# A nanobody against a DUF1259 domain: reading the interface mutation by mutation

A methionine in a surface loop, next to a phenylalanine, is the landmark of this site on a DUF1259 domain-containing protein from the PVC group. The binder is a nanobody, numbered sequentially along its chain like the target. Every structure and every effect on binding here is a model's prediction, not a measurement.

Target sequence: MMNKLKYLICLAIGIFGFSNLYSNSQLSKDKYESLTRLKGTYNEKEKVFKAIFPRNDIKISVDNTQLDPFMGLTSWSAFTSVGENKFMVMGDFVLFQDEVNPVMTVFLNRNIDVTALHNHFFYDTPKVYFMHIEGEGSLAHLAGGVKKALDVVKDIRIKNSYPSKNFGGVHISSQNSIDISSLEKIFDTKGLSKDGMAKFVLEDQ

Starting nanobody: QVQLVESGGGLVQAGGSLRLSCAASGSIANAIQMGWYRQAPGKQRELVAAIQMYDFIMYADSVKGRFTLSRDNAKNTVYLQMNSLKPEDTAVYYCNVVLRLVYWGQGTQVTVSS

This is the structural model for those sequences.
Amino acid sequence: MMNKLKYLICLAIGIFGFSNLYSNSQLSKDKYESLTRLKGTYNEKEKVFKAIFPRNDIKISVDNTQLDPFMGLTSWSAFTSVGENKFMVMGDFVLFQDEVNPVMTVFLNRNIDVTALHNHFFYDTPKVYFMHIEGEGSLAHLAGGVKKALDVVKDIRIKNSYPSKNFGGVHISSQNSIDISSLEKIFDTKGLSKDGMAKFVLEDQ
Amino acid sequence: QVQLVESGGGLVQAGGSLRLSCAASGSIANAIQMGWYRQAPGKQRELVAAIQMYDFIMYADSVKGRFTLSRDNAKNTVYLQMNSLKPEDTAVYYCNVVLRLVYWGQGTQVTVSS
């Protein structure tokens, strides 16, 4: 009689433990997806939610070789908790030339840092840029920045189905009211004026 | 120029295992993608498995759970561990490494007998 009861208790404990493991893993992914409105995966060991955004919309060639859609052209963002209602985001965004300035503007206006912007390929057509981001804040704020950046890219490709060579954003006129003479008096040195810009070299102590 | 040399192919019975290796003549540490494609006679070349930056790994549905892709940057080598092989896995397997340019190996034959 007592041995059968001991086996039943052990079986119930085992079932409970297994269900809790799956439930916790599923809830963590589902909680992030609900709060961010991004689809992704959750790494339980590292406590990181990661969403990916492959660029399948434009064909890219590298030195006259067309890249396969699975050849590493995937933007991503990763989120982790660093405190109560405090999160960090890291990400890497694969961008075409006319997406660079609009996307950078989205991140900087939201106090999300752009930590790198670079090319990778030789002879890529269209030109591809990789933008790295980092940020800290509420999950809604950080995910809202990521979603806005993705929406900006989508809007640009709807309006221009193939990337232009323009970096996007507001074009800064070379015709402006910059008064280099007044700045030279302030800086007590000569400046260089070119294309609506003024350059001064200042001695550092 | 990066050269890619595949090895580890051959004849194996169904249910067996093989490990493919792809040795690069230059550094693969900065590759944005590396992996394996295969081509069976009369068919188009298809993706088998690929690693992207930050260890994103993709597998074709037909090999998921049976094949494992890995790399050793110190040895400039990409590996494909193929377990539970099936006759339909018979193909020429090509190494692919995406650096500043796209590189392919010459291929290695894998034959799985029933």

Mutations are always in the binder. Each candidate is compared with the parent sequence, the best design so far.

## The H120 loop and the neighboring strands

The first candidate, I32Q in CDR1 with R100V in CDR3, underperforms in silico. Q32 gains a hydrogen bond to target H120 but gives up isoleucine's nonpolar contact with F121. V100 keeps the main-chain pairing with target F122 but no longer reaches H120. Either change could be responsible.

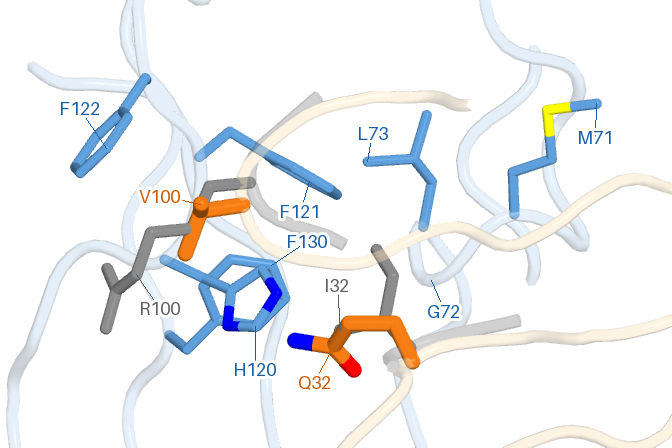
I32Q and R100V near target H120, F121 and F122, with old side chains gray, new ones orange and target residues blue. Only one of the repeated predictions is pictured each time, with dashes for its possible hydrogen bonds; the discussion ignores those that don't recur across predictions.

F56P in CDR2 with N96R in CDR3 ranks lower. F56 rests against target strand residues K50 and I52, whereas proline finds no lasting partner. R96 only grazes target Q66, L67 and D68, and binder V98 and W104 lose M71, the landmark methionine.

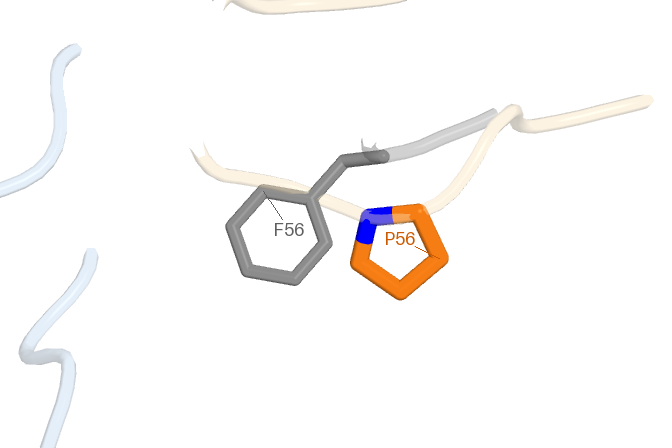
F56P, with the old binder laid onto the new pose and no target residue close enough to draw.

The CDR3 pair L99N and R100L is disfavored by the calculation. In the parent, both residues hydrogen-bond to target H120, and R100 pairs with the F122 backbone. The model cannot place this candidate reliably, so its contacts offer no explanation.

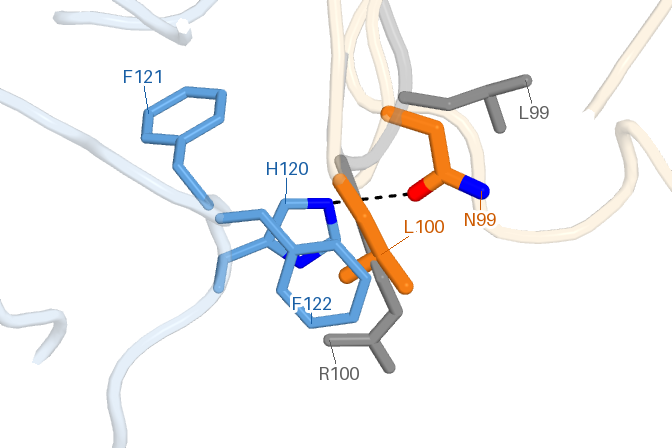
L99N and R100L beside target H120, F121 and F122.

## The M71 loop and the rim of the site

Q33M in CDR1 with F56W in CDR2 is computed to be favorable. Q33 hydrogen-bonds to the target backbone from F70 to G72; methionine replaces those bonds with nonpolar contact against F70 and M71. W56 holds target I52 but lets go of K50. Glutamine's bonds appear dispensable, although the gain cannot be assigned to either mutation. This candidate becomes the parent sequence.

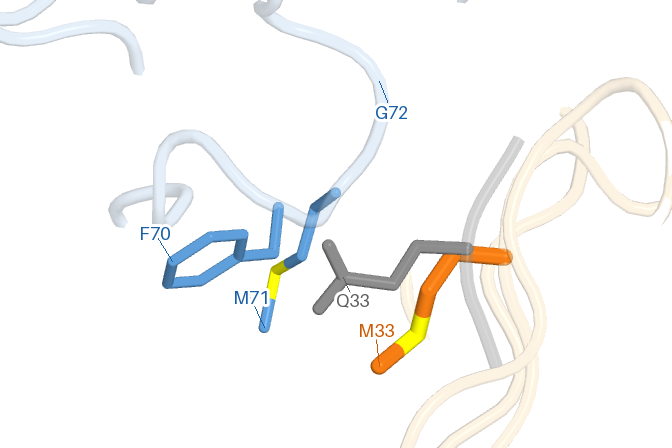
Q33M beside target F70, M71 and G72.

Y54R in CDR2 with L101F in CDR3 is inferior by the score. R54 stays against target W76 but loses the tyrosine's contacts with M2 and L5. F101 adds target Y123 to the leucine's partners, D63 and F122, without a net benefit for the pair.

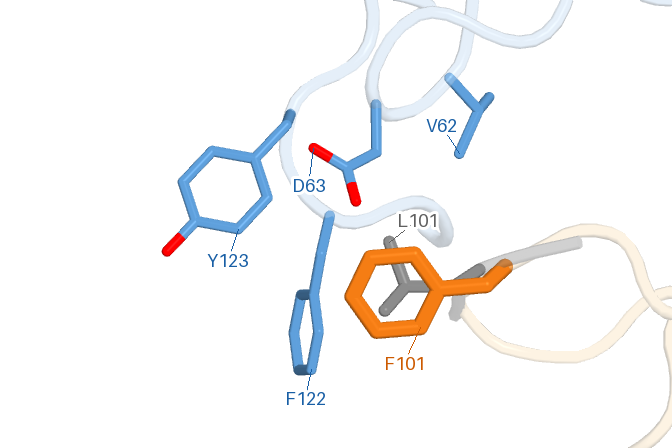
L101F among target V62, D63, F122 and Y123.

With M53Y in CDR2 and L101V, the ranking hardly moves, and the parent stays. M53 has no consistent partner, and tyrosine only brushes target D92 and H132. V101 keeps D63 and trades F122 for V62, suggesting some latitude at this position.

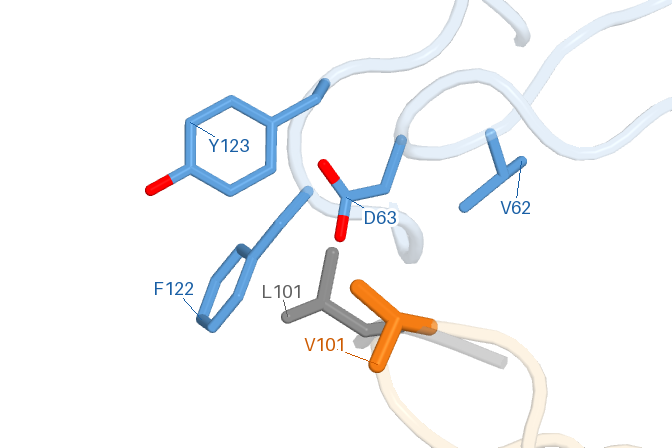
L101V near target V62, D63, F122 and Y123.

Combining Y54D with R100I is computed to be unfavorable. D54 forms a salt bridge with target K50 but loses M2 and L5. I100 gives up arginine's contacts with H120, and neighboring L101 slips off F122. A new salt bridge does not guarantee a better design, perhaps because charges must shed water to pair.

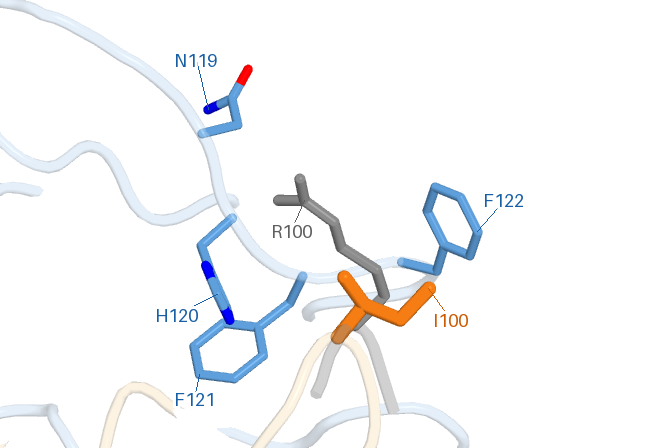
R100I beside target H120, F121 and F122.

## Around F70 and W76

M33A with the CDR2 mutation M58Y outperforms the parent in silico. Alanine keeps target M71 but releases F70, while Y58 replaces methionine against the F70 ring. Binder Q52 gains hydrogen bonds to the backbone of F70 and G72, and R100 loses part of its hold on H120. A small residue at 33 may make room for Q52, and tyrosine may suit an aromatic partner, but the effects are not separated. Both mutations are carried forward.

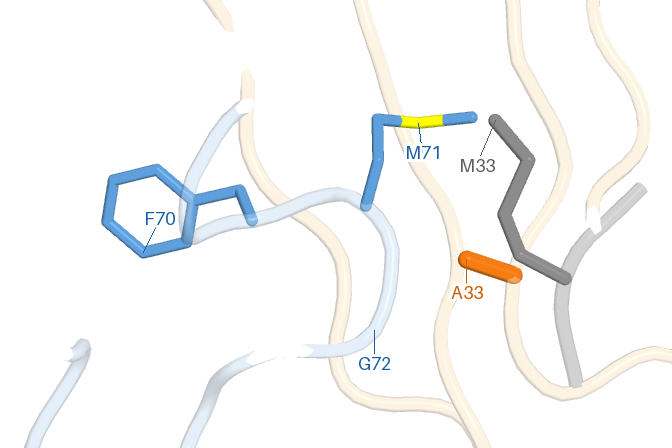
M33A beside target F70, M71 and G72.

The calculation disfavors Y58Q with N96Y. Q58 still touches target F70, though without an aromatic face. Y96 keeps asparagine's contact with M71 and hydrogen-bonds to the F70 backbone, while binder Q52 loses its own bond there. The new bond may therefore merely replace an old one.

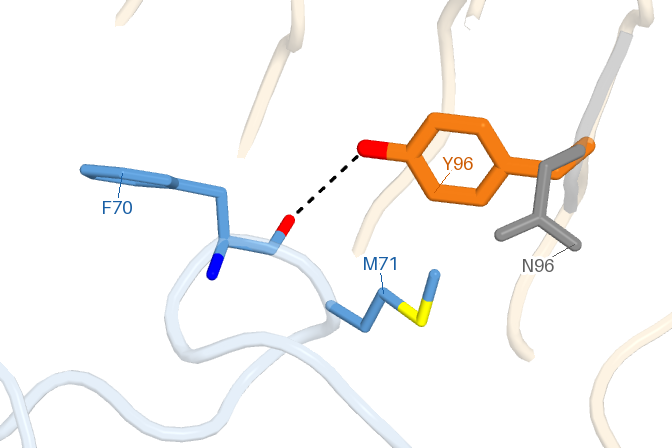
N96Y next to target F70 and M71.

W56I, made alone, is superior by the score. Tryptophan contacts target K50 and I52 in this parent; the smaller isoleucine keeps both and adds T74 and W76. Binder Q52 also shifts away from F70 and bonds to the backbone of L73 and T74. A compact, branched side chain seems to fit these strands better than a broad ring. The mutation joins the parent sequence.

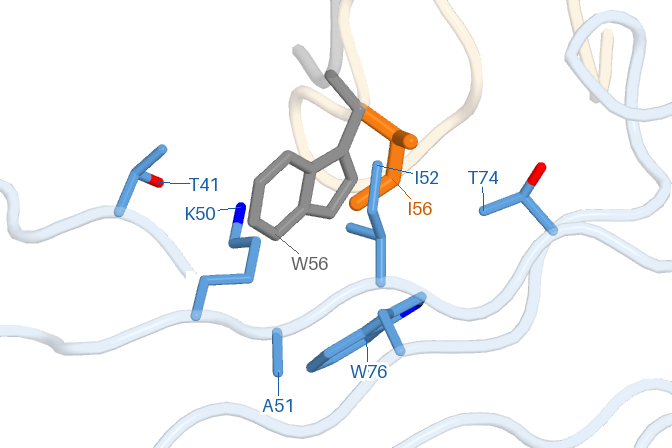
W56I against target K50, I52, T74 and W76.

## CDR1 and CDR3 along the D63 and H120 loops

M34L in CDR1 with R100K ranks level with the parent, which is retained. Either residue at 34 only skims target M71. Lysine keeps the F122 contacts but loses the hydrogen bond to the H120 backbone. That bond thus looks nonessential, and a long, positively charged side chain may be what suits position 100.

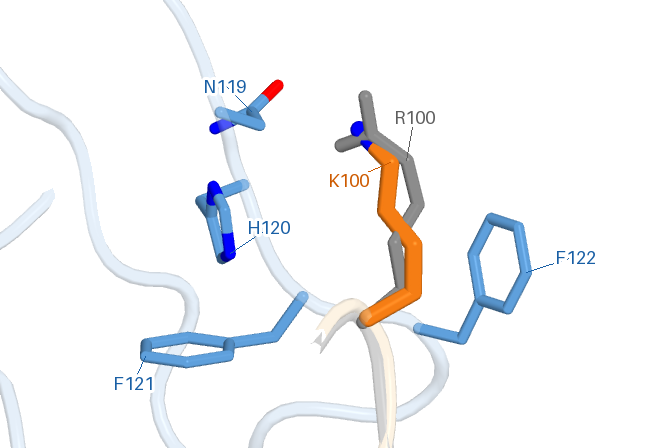
R100K beside target H120, F121 and F122.

The calculation is likewise indifferent to M34V with L101R, and neither is kept. V34 remains marginal to target M71. R101 preserves leucine's contacts with D63, F122 and Y123 and adds a salt bridge to D63, with no evident gain for the pair.

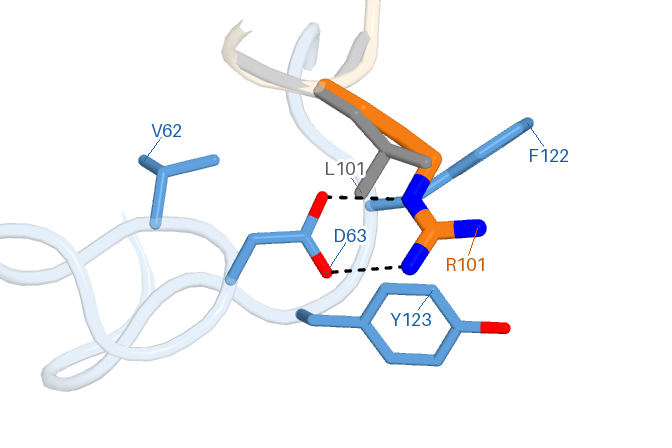
L101R among target D63, F122 and Y123.

I32T with R100W ranks lower. I32 lies against target G72, H120, F121 and F130, but the shorter, more polar threonine loses H120 and F130. W100 keeps F122 and drops the bond to H120. Since lysine tolerates that loss, poorer packing at 32 or an uncharged, bulky residue at 100 is a likelier cause.

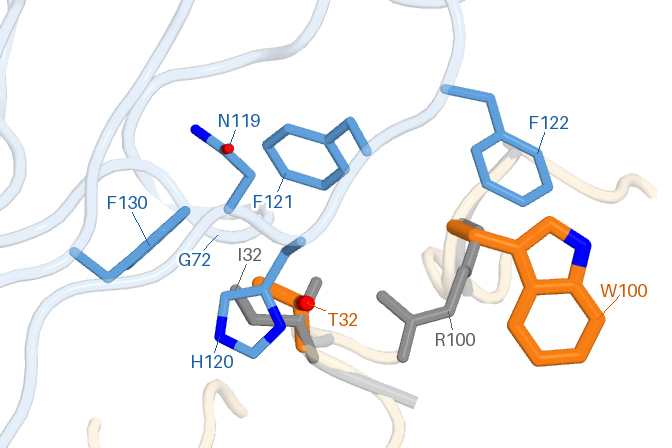
I32T and R100W near target G72, H120, F121, F122 and F130.

## The CDR2 tyrosines

Y54F with Y58L underperforms by a wide margin in silico. F54 retains the main-chain bond to target K50 and the contact with W76, and L58 still meets F70. Elsewhere, binder L47 loses M71, Q52 loses its bond to L73, and I56 loses T74. These changes suggest a loosened CDR2 region but do not fully explain so large a drop.

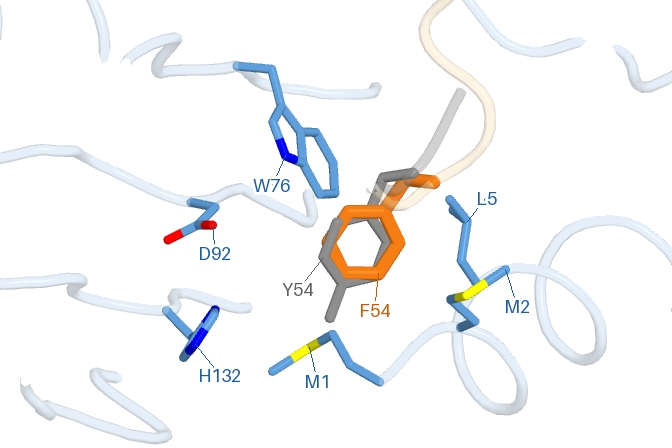
Y54F near target W76, D92 and H132.

Y54G alone leaves the score essentially unchanged, so the parent stays. Glycine loses target W76 but keeps the bond to K50, which needs no side chain. Because the whole tyrosine side chain can go, Y58L becomes the stronger suspect in the previous candidate, although it is never tested alone.

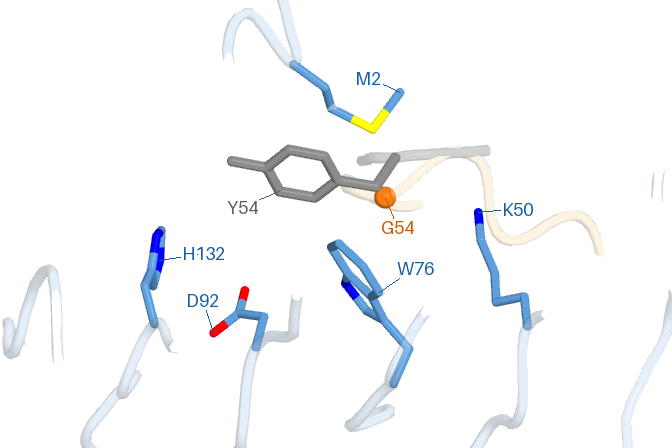
Y54G near target K50 and W76.

## What this target wants from a binder

The best design carries Q33A, F56I and M58Y. It ranks far higher than the starting nanobody, and its interface is predicted with confidence.

Final sequence: QVQLVESGGGLVQAGGSLRLSCAASGSIANAIAMGWYRQAPGKQRELVAAIQMYDIIYYADSVKGRFTLSRDNAKNTVYLQMNSLKPEDTAVYYCNVVLRLVYWGQGTQVTVSS

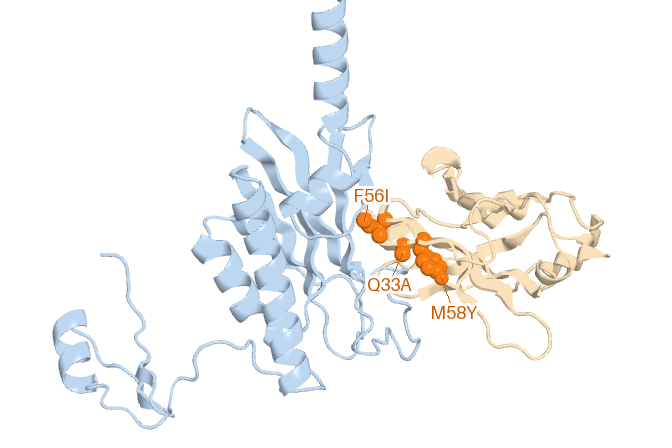
The final complex, with the target pale blue, the binder pale orange and side chains that differ from the start as orange spheres.

The predictions favor a largely nonpolar surround for target M71, supplied by binder A33, Y37, L47, N96 and V98, with Y37 also hydrogen-bonding to D68. They favor tyrosine at 58 against target F70 and, most clearly, isoleucine at 56 against K50, I52, T74 and W76. Binder Q52, never mutated, ties down the target backbone from G72 to T74.

At the H120 loop, the predictions favor isoleucine at 32 beside target F121 and F130, main-chain bonds from binder positions 99 and 100, and arginine or lysine at 100. Positions 34, 53 and 101 appear more permissive, and 54 accepts glycine.

The changes to avoid, with the caution that each is seen only alongside another mutation, are polar residues at 32, proline at 56, glutamine or leucine at 58, charges at 54, bulky residues at 96 and hydrophobic residues at 100. On this surface, close fit appears to count for more than an added salt bridge.